Client: The target is the gas vesicle protein GvpU from Salimicrobium: MDDILETYVKTANHHDFSIDLTLQMKGALVTGTLTSAYDYLSSTSHLFENGDDVSQEISEKFEEAAEGTKNQEHDHYSFIHLKDAKIYVADSATPEEGGVYWRGRLDQVDAYFLGKIEVED

My starting minibinder is: LKVVSYVPEKIAESRNIAKGYYRLYRETGDLRFKEESEFYSALADLLEKYGLVSNEERLRWVKRVLGQ

Modelled complex:
């Protein structure tokens, strides 16, 4: 695992820190803005909050998980979270417009750089 | 495709935050502010050492990975 990348992840989780990243993972590039586990989980919670009883239970569990991350100290982080993310495979991006919240395992990042990929006008 | 990177701006931002926390430490004596100052200074050093690769080099790497 890359200690420098893990430092960025720790910083995003414990400080108000974000930075653009592009990750190489299993033949794809994932490009977006580094964010915290709290931001990811809270945003995911909101996707379910207006649904049926099962969806609302899922939303509550995600919000509980988000609150649980606020004061935790970790010696090791298993995941990296991005916002406004796009996934490039060959010449196509998903999503084509905008971006998504995305997370992946840190131990599956093959390479990365600081910066974001965009389509030229 | 193009690469967009704001690493020089993040370096400057981190150094300014470090200066702000050091001033708070000097004004209050609270060691927690000194620790935050040192953290942001170290972060700026890390970004300076590893983050200043040209966007042209990043784009060449992207094209290689995507087979373009």
């Amino acid at each position: 695992m890359d200690d420098i990348l893990e430092t960025y992840v720790k910083t995003a989780n414990h400080h108000d820190f974000s930075i653009d990243l592009t990750l190489q993972m299993k033949g794809a590039l994932v490009t977006g803005t580094l964010t915290s586990a709290y931001d990811y989980l809270s945003s995911t919670s909101h996707l379910f909050e207006n649904g049926d009883d099962v969806s609302q239970e899922i939303s509550e569990k995600f919000e509980e998980a988000a609150e649980g991350t606020k004061n935790q100290e970790h010696d090791h982080y298993s995941f990296i979270h991005l916002k406004d993310a796009k996934i490039y495979v060959a010449d196509s991006a998903t999503p084509e417009e905008g971006g998504v919240y995305w997370r992946g395992r840190l131990d599956q990042v093959d390479a990365y750089f600081l910066g974001k990929i965009e389509v030229e006008d | 495709l193009k690469v967009v990177s704001y690493v020089p701006e993040k370096i400057a931002e981190s150094r300014n935050i470090a200066k702000g926390y050091y001033r708070l430490y000097r004004e209050t004596g609270d060691l927690r502010f000194k620790e935050e100052s040192e953290f942001y200074s170290a972060l700026a050093d890390l970004l300076e050492k590893y983050g200043l690769v040209s966007n042209e080099e990043r784009l060449r790497w992207v094209k290689r990975v995507l087979g373009q």

Consultant: Every structure and binding change here is a computational prediction, not an experimental observation.

Client: What happens with arginine in place of the binder's Leu1?

Consultant: The calculation disfavors it. Leu1, in the opening loop, rests against the target's Tyr88, Ile117 and Val119, and the mutant cannot be placed reliably. A charged side chain probably suits that hydrophobic patch poorly. The starting sequence remains the working design.

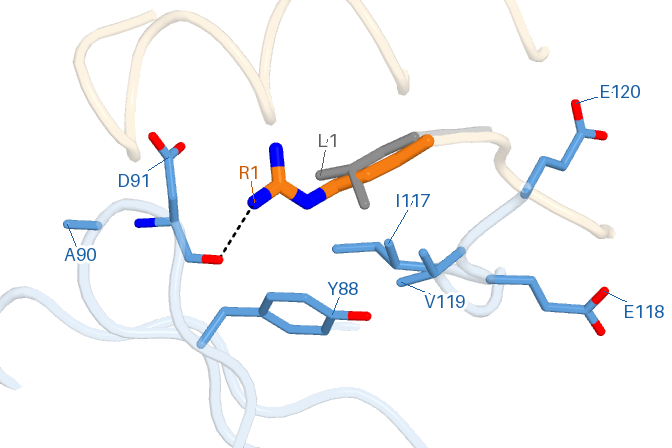
Arginine in place of Leu1 near the target's Tyr88, Ile117 and Val119, with the old side chain gray, the new one orange and target residues blue. Here and below, any dashes link polar atoms that lie close in one sampled model; the discussion ignores those that don't recur across predictions.

Client: And aspartate in place of Tyr40, in the second helix?

Consultant: It performs about the same in silico and is not kept. Tyr40 only grazes the target's His15, so there may be little to lose, although the mutant's position on the target is uncertain.

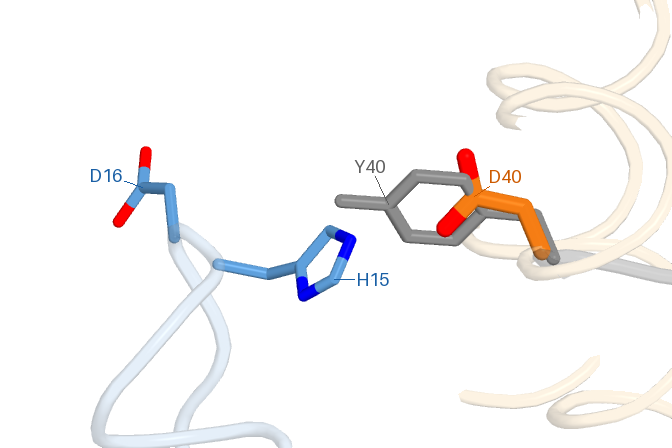
Aspartate in place of Tyr40, with the target's His15 and Asp16.

Client: What about glutamine in place of Lys10 and serine in place of Val65?

Consultant: This mutant is expected to be a weaker binder, so it is dropped. Lys10, in the first helix, hydrogen-bonds to the backbone of the target's Ser18 and lies against Ile19. Val65, in the third, meets the target's Gln24 and Leu29. No dependable arrangement emerges for the mutant, and either mutation could be responsible.

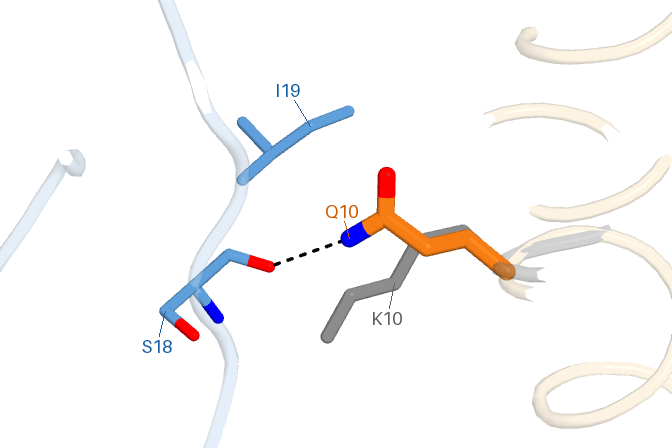
Glutamine in place of Lys10, with the target's Ser18 and Ile19.

Client: How does aspartate do in place of Leu1?

Consultant: It underperforms in silico, and leucine stays. As with arginine, the model finds no convincing fit. Both charges fare badly, which suggests that the loss of hydrophobic contact with the target's Tyr88, Ile117 and Val119 matters more than the sign.

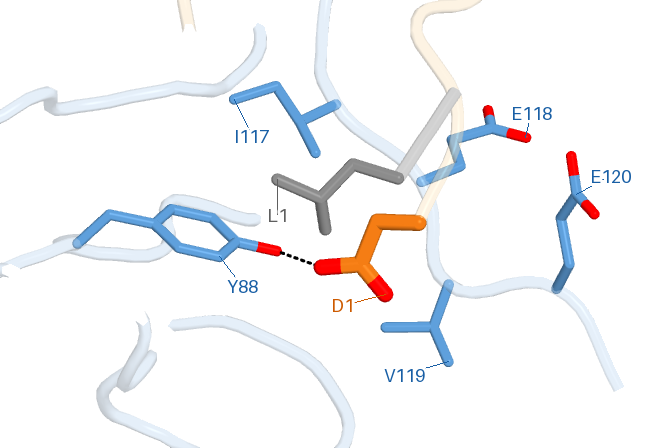
Aspartate in place of Leu1, with the target's Tyr88, Ile117 and Val119.

Client: Suppose we put tyrosine in place of Leu1 and phenylalanine in place of Leu46?

Consultant: That mutant is less likely to bind, by the model, and both leucines stay. Leu46, in the second helix, nestles against Ile4, Thr7 and Tyr8 of a target helix. Aromatic rings may be too bulky there or at position 1, but the mutant's placement is too doubtful to tell.

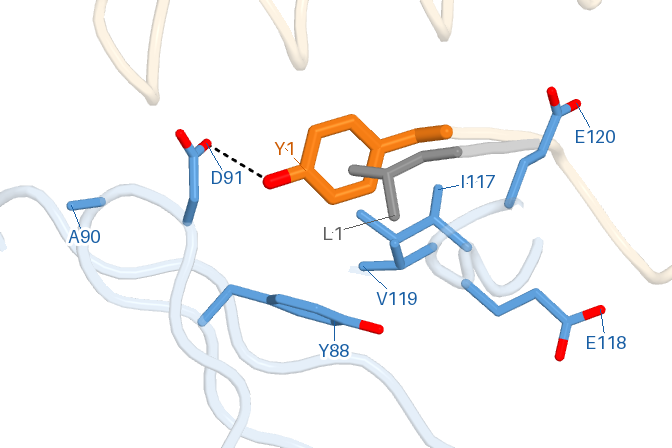
Tyrosine in place of Leu1, with the target's Tyr88, Ile117 and Val119.

Client: What about asparagine in place of Tyr6, in the loop after the binder's strand?

Consultant: The modelled interface improves, and this becomes the working design. Tyrosine hardly reaches the target's Asp20, whereas asparagine sits against it and hydrogen-bonds to its backbone. A short amide seems better suited to that polar spot. The binder's Val4, Lys10 and Leu47 also gain contact with the target's Lys116, Ser18 and Ile19, respectively.

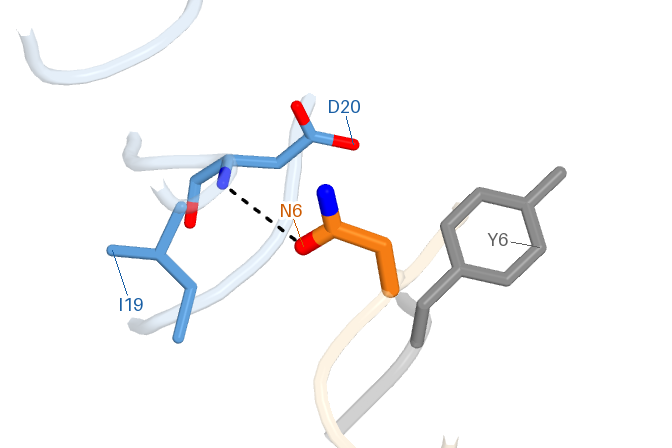
Asparagine in place of Tyr6, with the target's Ile19 and Asp20.

Client: And leucine in place of Val62 with isoleucine in place of Val65?

Consultant: The pair is disfavored by the calculation, so the valines remain. Leu62 keeps the target's Phe113 and Ile117 but loses Leu29, while Ile65 still meets Gln24 and Leu29. The binder's Leu47 and Leu66 also lose the target's Ile19 and Tyr88, respectively. The added bulk may disturb how the third helix sits, though neither mutation can be singled out.

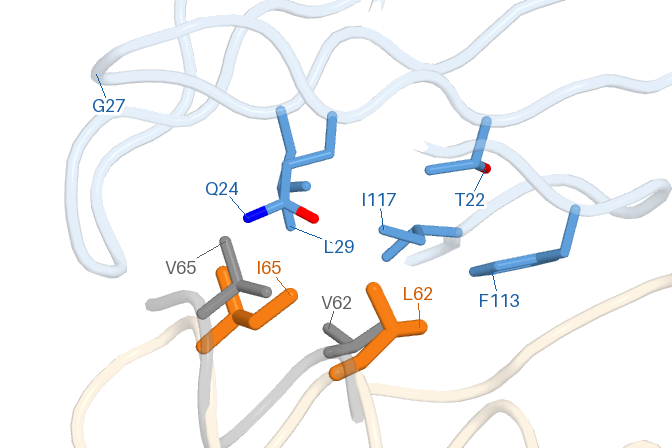
Leucine in place of Val62 and isoleucine in place of Val65, with the target's Gln24, Leu29, Phe113 and Ile117.

Client: How about serine in place of Val4 and lysine in place of Asn6?

Consultant: A weaker binder is expected, and we keep neither. Val4 pairs backbone to backbone with the target's Lys116 and touches Glu118, while Asn6 bonds to Asp20. Serine favors strands less than valine does, and lysine lacks asparagine's compact amide. Either could matter, but the predicted complex is too uncertain to say.

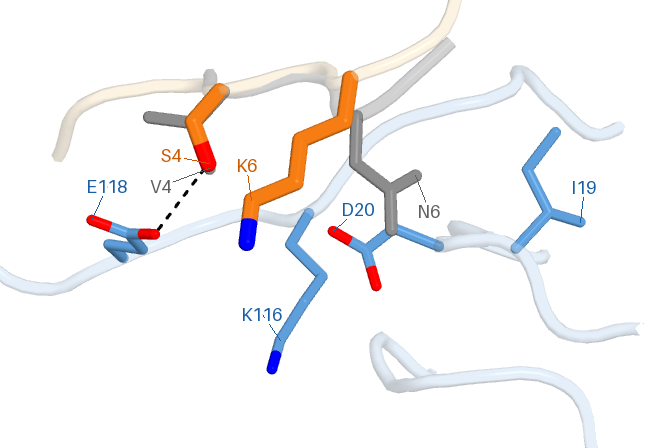
Serine in place of Val4 and lysine in place of Asn6, with the target's Asp20, Lys116 and Glu118.

Client: What of lysine in place of Ile17 and serine in place of Ala42?

Consultant: This mutant outperforms the working design in silico and replaces it. Neither original residue holds a steady contact with the target, nor does Ser42. Lys17, in the first helix, just brushes the target's His15 and Asp16. Attraction to the aspartate might help, but such faint contacts do not settle the cause.

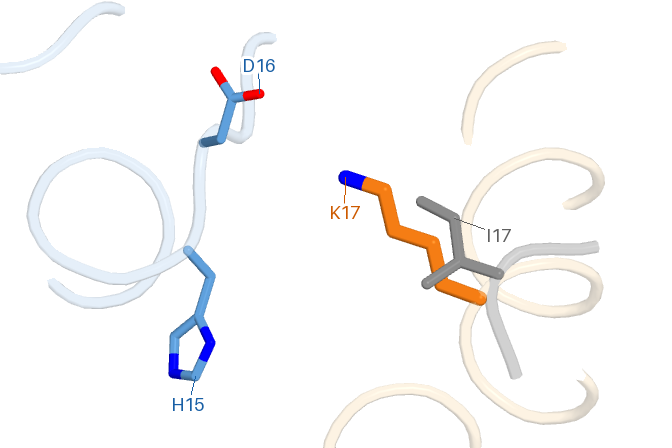
Lysine in place of Ile17, with the target's His15 and Asp16.

Client: And glutamate in place of Asn55 with phenylalanine in place of Trp61, both in the third helix?

Consultant: The calculation has no real preference, so the working design stands. Position 55 makes no lasting target contact either way. Phe61 retains tryptophan's contacts with the target's Gln24, Ala111 and Phe113 but gives up Leu29, so a smaller ring appears adequate.

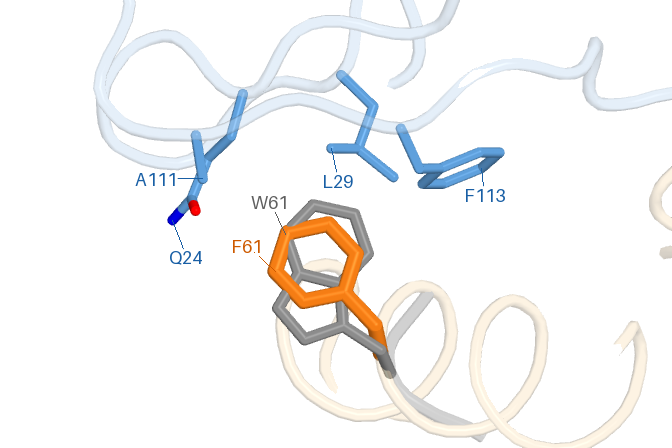
Phenylalanine in place of Trp61, with the target's Gln24, Leu29, Ala111 and Phe113.

Client: What about isoleucine in place of Val3 and alanine in place of Arg58?

Consultant: Binding is more likely, by the model, and both join the working design. Ile3, in the strand, keeps the target's Phe113 and also reaches Ile117. Ala58 still touches Phe113 but lacks arginine's hydrogen bond to the backbone of the target's Leu114, which the binder's Ser5 now engages. The binder's Val53 gains Phe113, while Val4 and Asn6 lose contacts with the target's Lys116 and Ile19, respectively. Fuller hydrophobic packing around Phe113 may explain the gain, but the credit cannot be divided.

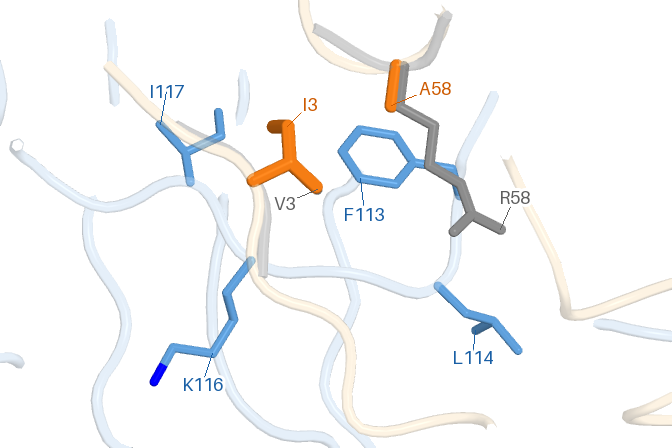
Isoleucine in place of Val3 and alanine in place of Arg58, with the target's Phe113, Leu114 and Ile117.

Client: And isoleucine in place of both Lys2 and Trp61?

Consultant: The modelled interface deteriorates, so neither is adopted. Ile2 preserves lysine's backbone bond to the target's Glu118 and its contacts with Glu118 and Glu120, but has no charge to complement them. Ile61 keeps Phe113 and loses Gln24 and Leu29. The binder's Ile3 gains the target's Gly115, but Ser5 loses its bond to Leu114. The missing charge, the missing ring or both could be to blame.

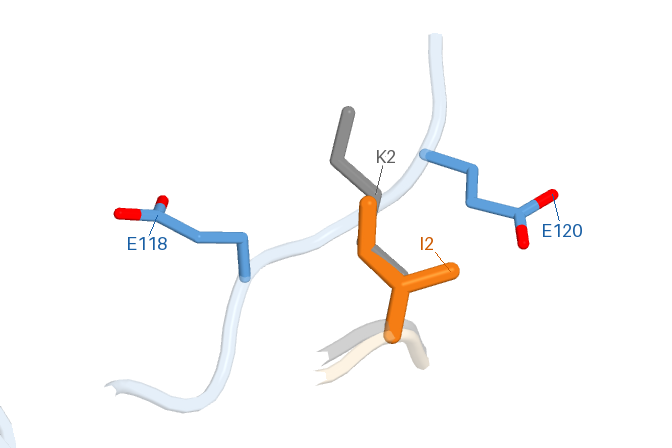
Isoleucine in place of Lys2, with the target's Glu118 and Glu120.

Client: What if glutamate goes in place of Pro8, with phenylalanine in place of Trp61?

Consultant: Predicted binding is essentially unchanged, and so is the working design. Position 8, in the first helix, has no stable target contact with either residue. Phe61 holds the target's Gln24 and Phe113 and trades Leu29 for Ala111, again suggesting that either ring serves.

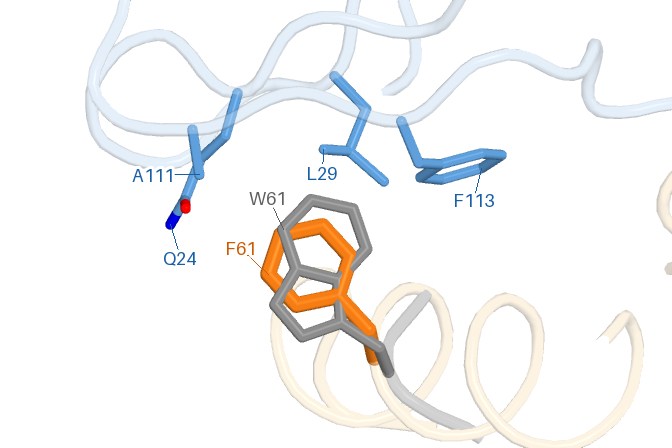
Phenylalanine in place of Trp61, with the target's Gln24, Leu29, Ala111 and Phe113.

Client: How does valine fare in place of Leu66, in the third helix?

Consultant: It is expected to be a weaker binder, and leucine is retained. Leu66 spans the target's Leu29, Tyr88 and Ala90, whereas valine reaches only Ala90. The binder's Val65 also loses the target's Gln24. Valine is probably too short to cover this hydrophobic surface.

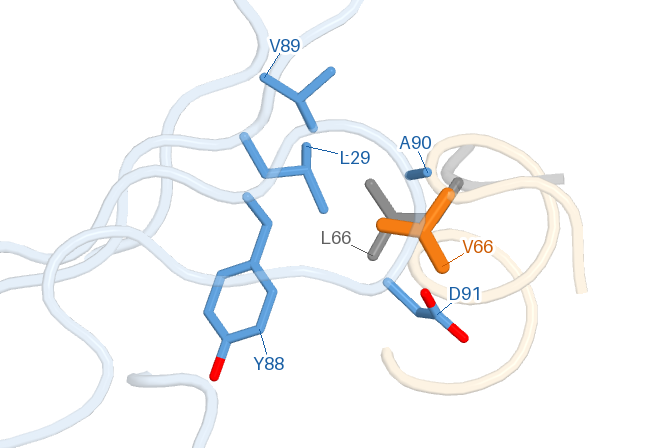
Valine in place of Leu66, with the target's Leu29, Tyr88 and Ala90.

Client: And arginine in place of Gly51 with glutamate in place of Gln68?

Consultant: The mutant underperforms in silico and is set aside. Gly51, in the second helix, skims the target's Tyr8 and Leu114, and the terminal Gln68 skims Ala90 and Asp91. Neither replacement makes a steady contact, and the binder's Leu52 takes over from Val53 against the target's Phe113. These shifts do not clearly explain the result.

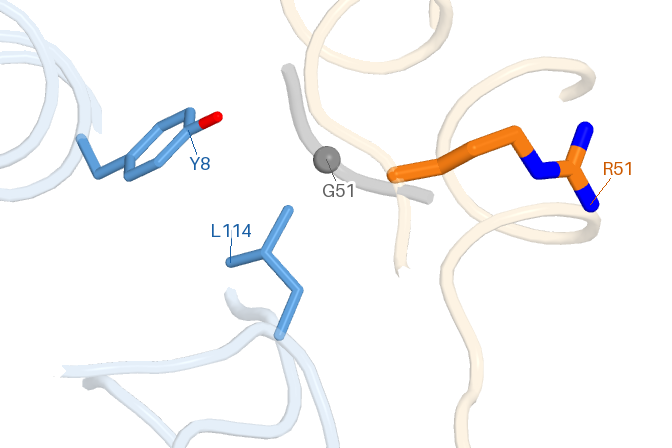
Arginine in place of Gly51, with the target's Tyr8 and Leu114.

Client: What about glutamate in place of Leu1 and alanine in place of Leu43?

Consultant: The calculation strongly disfavors this mutant, so we discard it. Glu1 keeps the target's Ile117 but loses Tyr88 and Val119, and Ala43, in the second helix, no longer reaches the target's Phe17. The binder's Leu47 picks up Phe17 and Tyr40 bonds to the target's Asp16 backbone, apparently without compensating. Stripping hydrophobic contact from separate sites may explain the large drop.

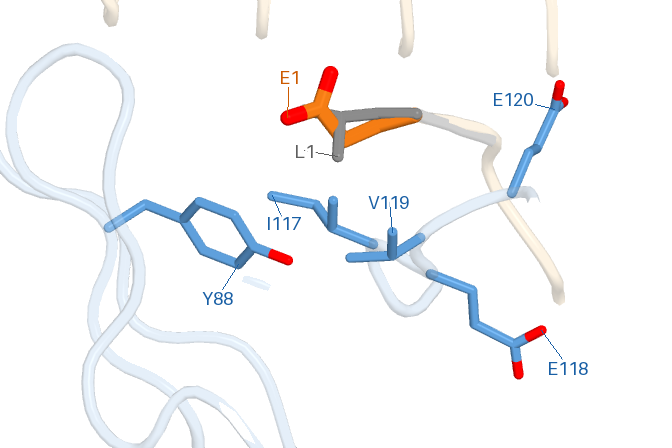
Glutamate in place of Leu1, with the target's Tyr88, Ile117 and Val119.

Client: And threonine in place of Val4 with isoleucine in place of Leu43?

Consultant: The modelled interface is about as good as before, and the working design stays. Thr4, branched like valine, keeps the backbone bond to the target's Lys116 and the contact with Glu118. Ile43 holds the target's Phe17 and adds Thr11. The binder's Tyr40 gains a bond to the target's Asp16 backbone, and Leu47 meets Ile19. Similar shapes seem to be tolerated here.

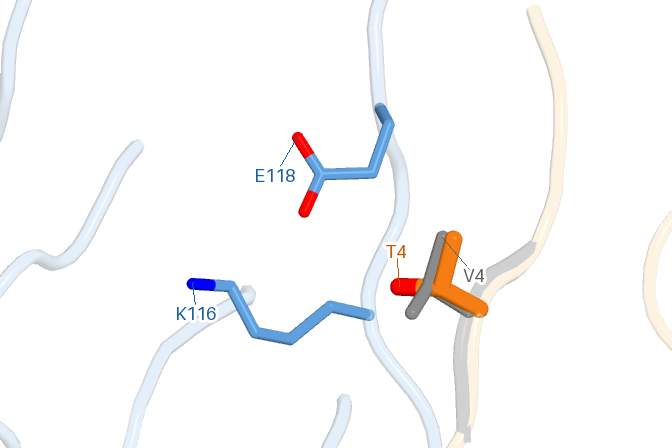
Threonine in place of Val4, with the target's Lys116 and Glu118.

Client: Which design comes out best overall?

Consultant: The one carrying Ile3, Asn6, Lys17, Ser42 and Ala58. It is expected to be a far stronger binder than the starting design, and its interface is predicted with confidence.

Its sequence is: LKIVSNVPEKIAESRNKAKGYYRLYRETGDLRFKEESEFYSSLADLLEKYGLVSNEEALRWVKRVLGQ

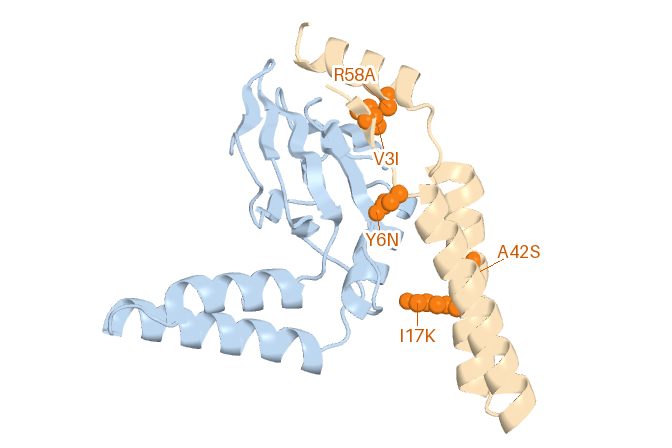
The whole final complex, with the target pale blue, the binder pale orange and side chains that differ from the start as orange spheres.

Client: So what does this target want from a binder?

Consultant: The predictions favor a short strand paired through binder positions 2 and 4 with the target's Glu118 and Lys116, with valine or threonine at 4. Hydrophobic side chains cover the target's Leu29, Tyr88, Phe113 and Ile117: leucines at 1 and 66, isoleucine at 3 alongside alanine at 58, an aromatic ring at 61, and valines at 62 and 65. Leucine or isoleucine at 43 meets the target's Phe17, and Leu46 lies along its helix.

At the polar edge, the model favors asparagine at 6 against the target's Asp20, and the best design's Lys10 and Lys17 bond to the target's Ser18 and Asp16. The clearest things to avoid are charge at position 1 and a shorter side chain at 66. Enlarging 62 and 65 together, or removing Lys2's charge along with the ring at 61, is also disfavored.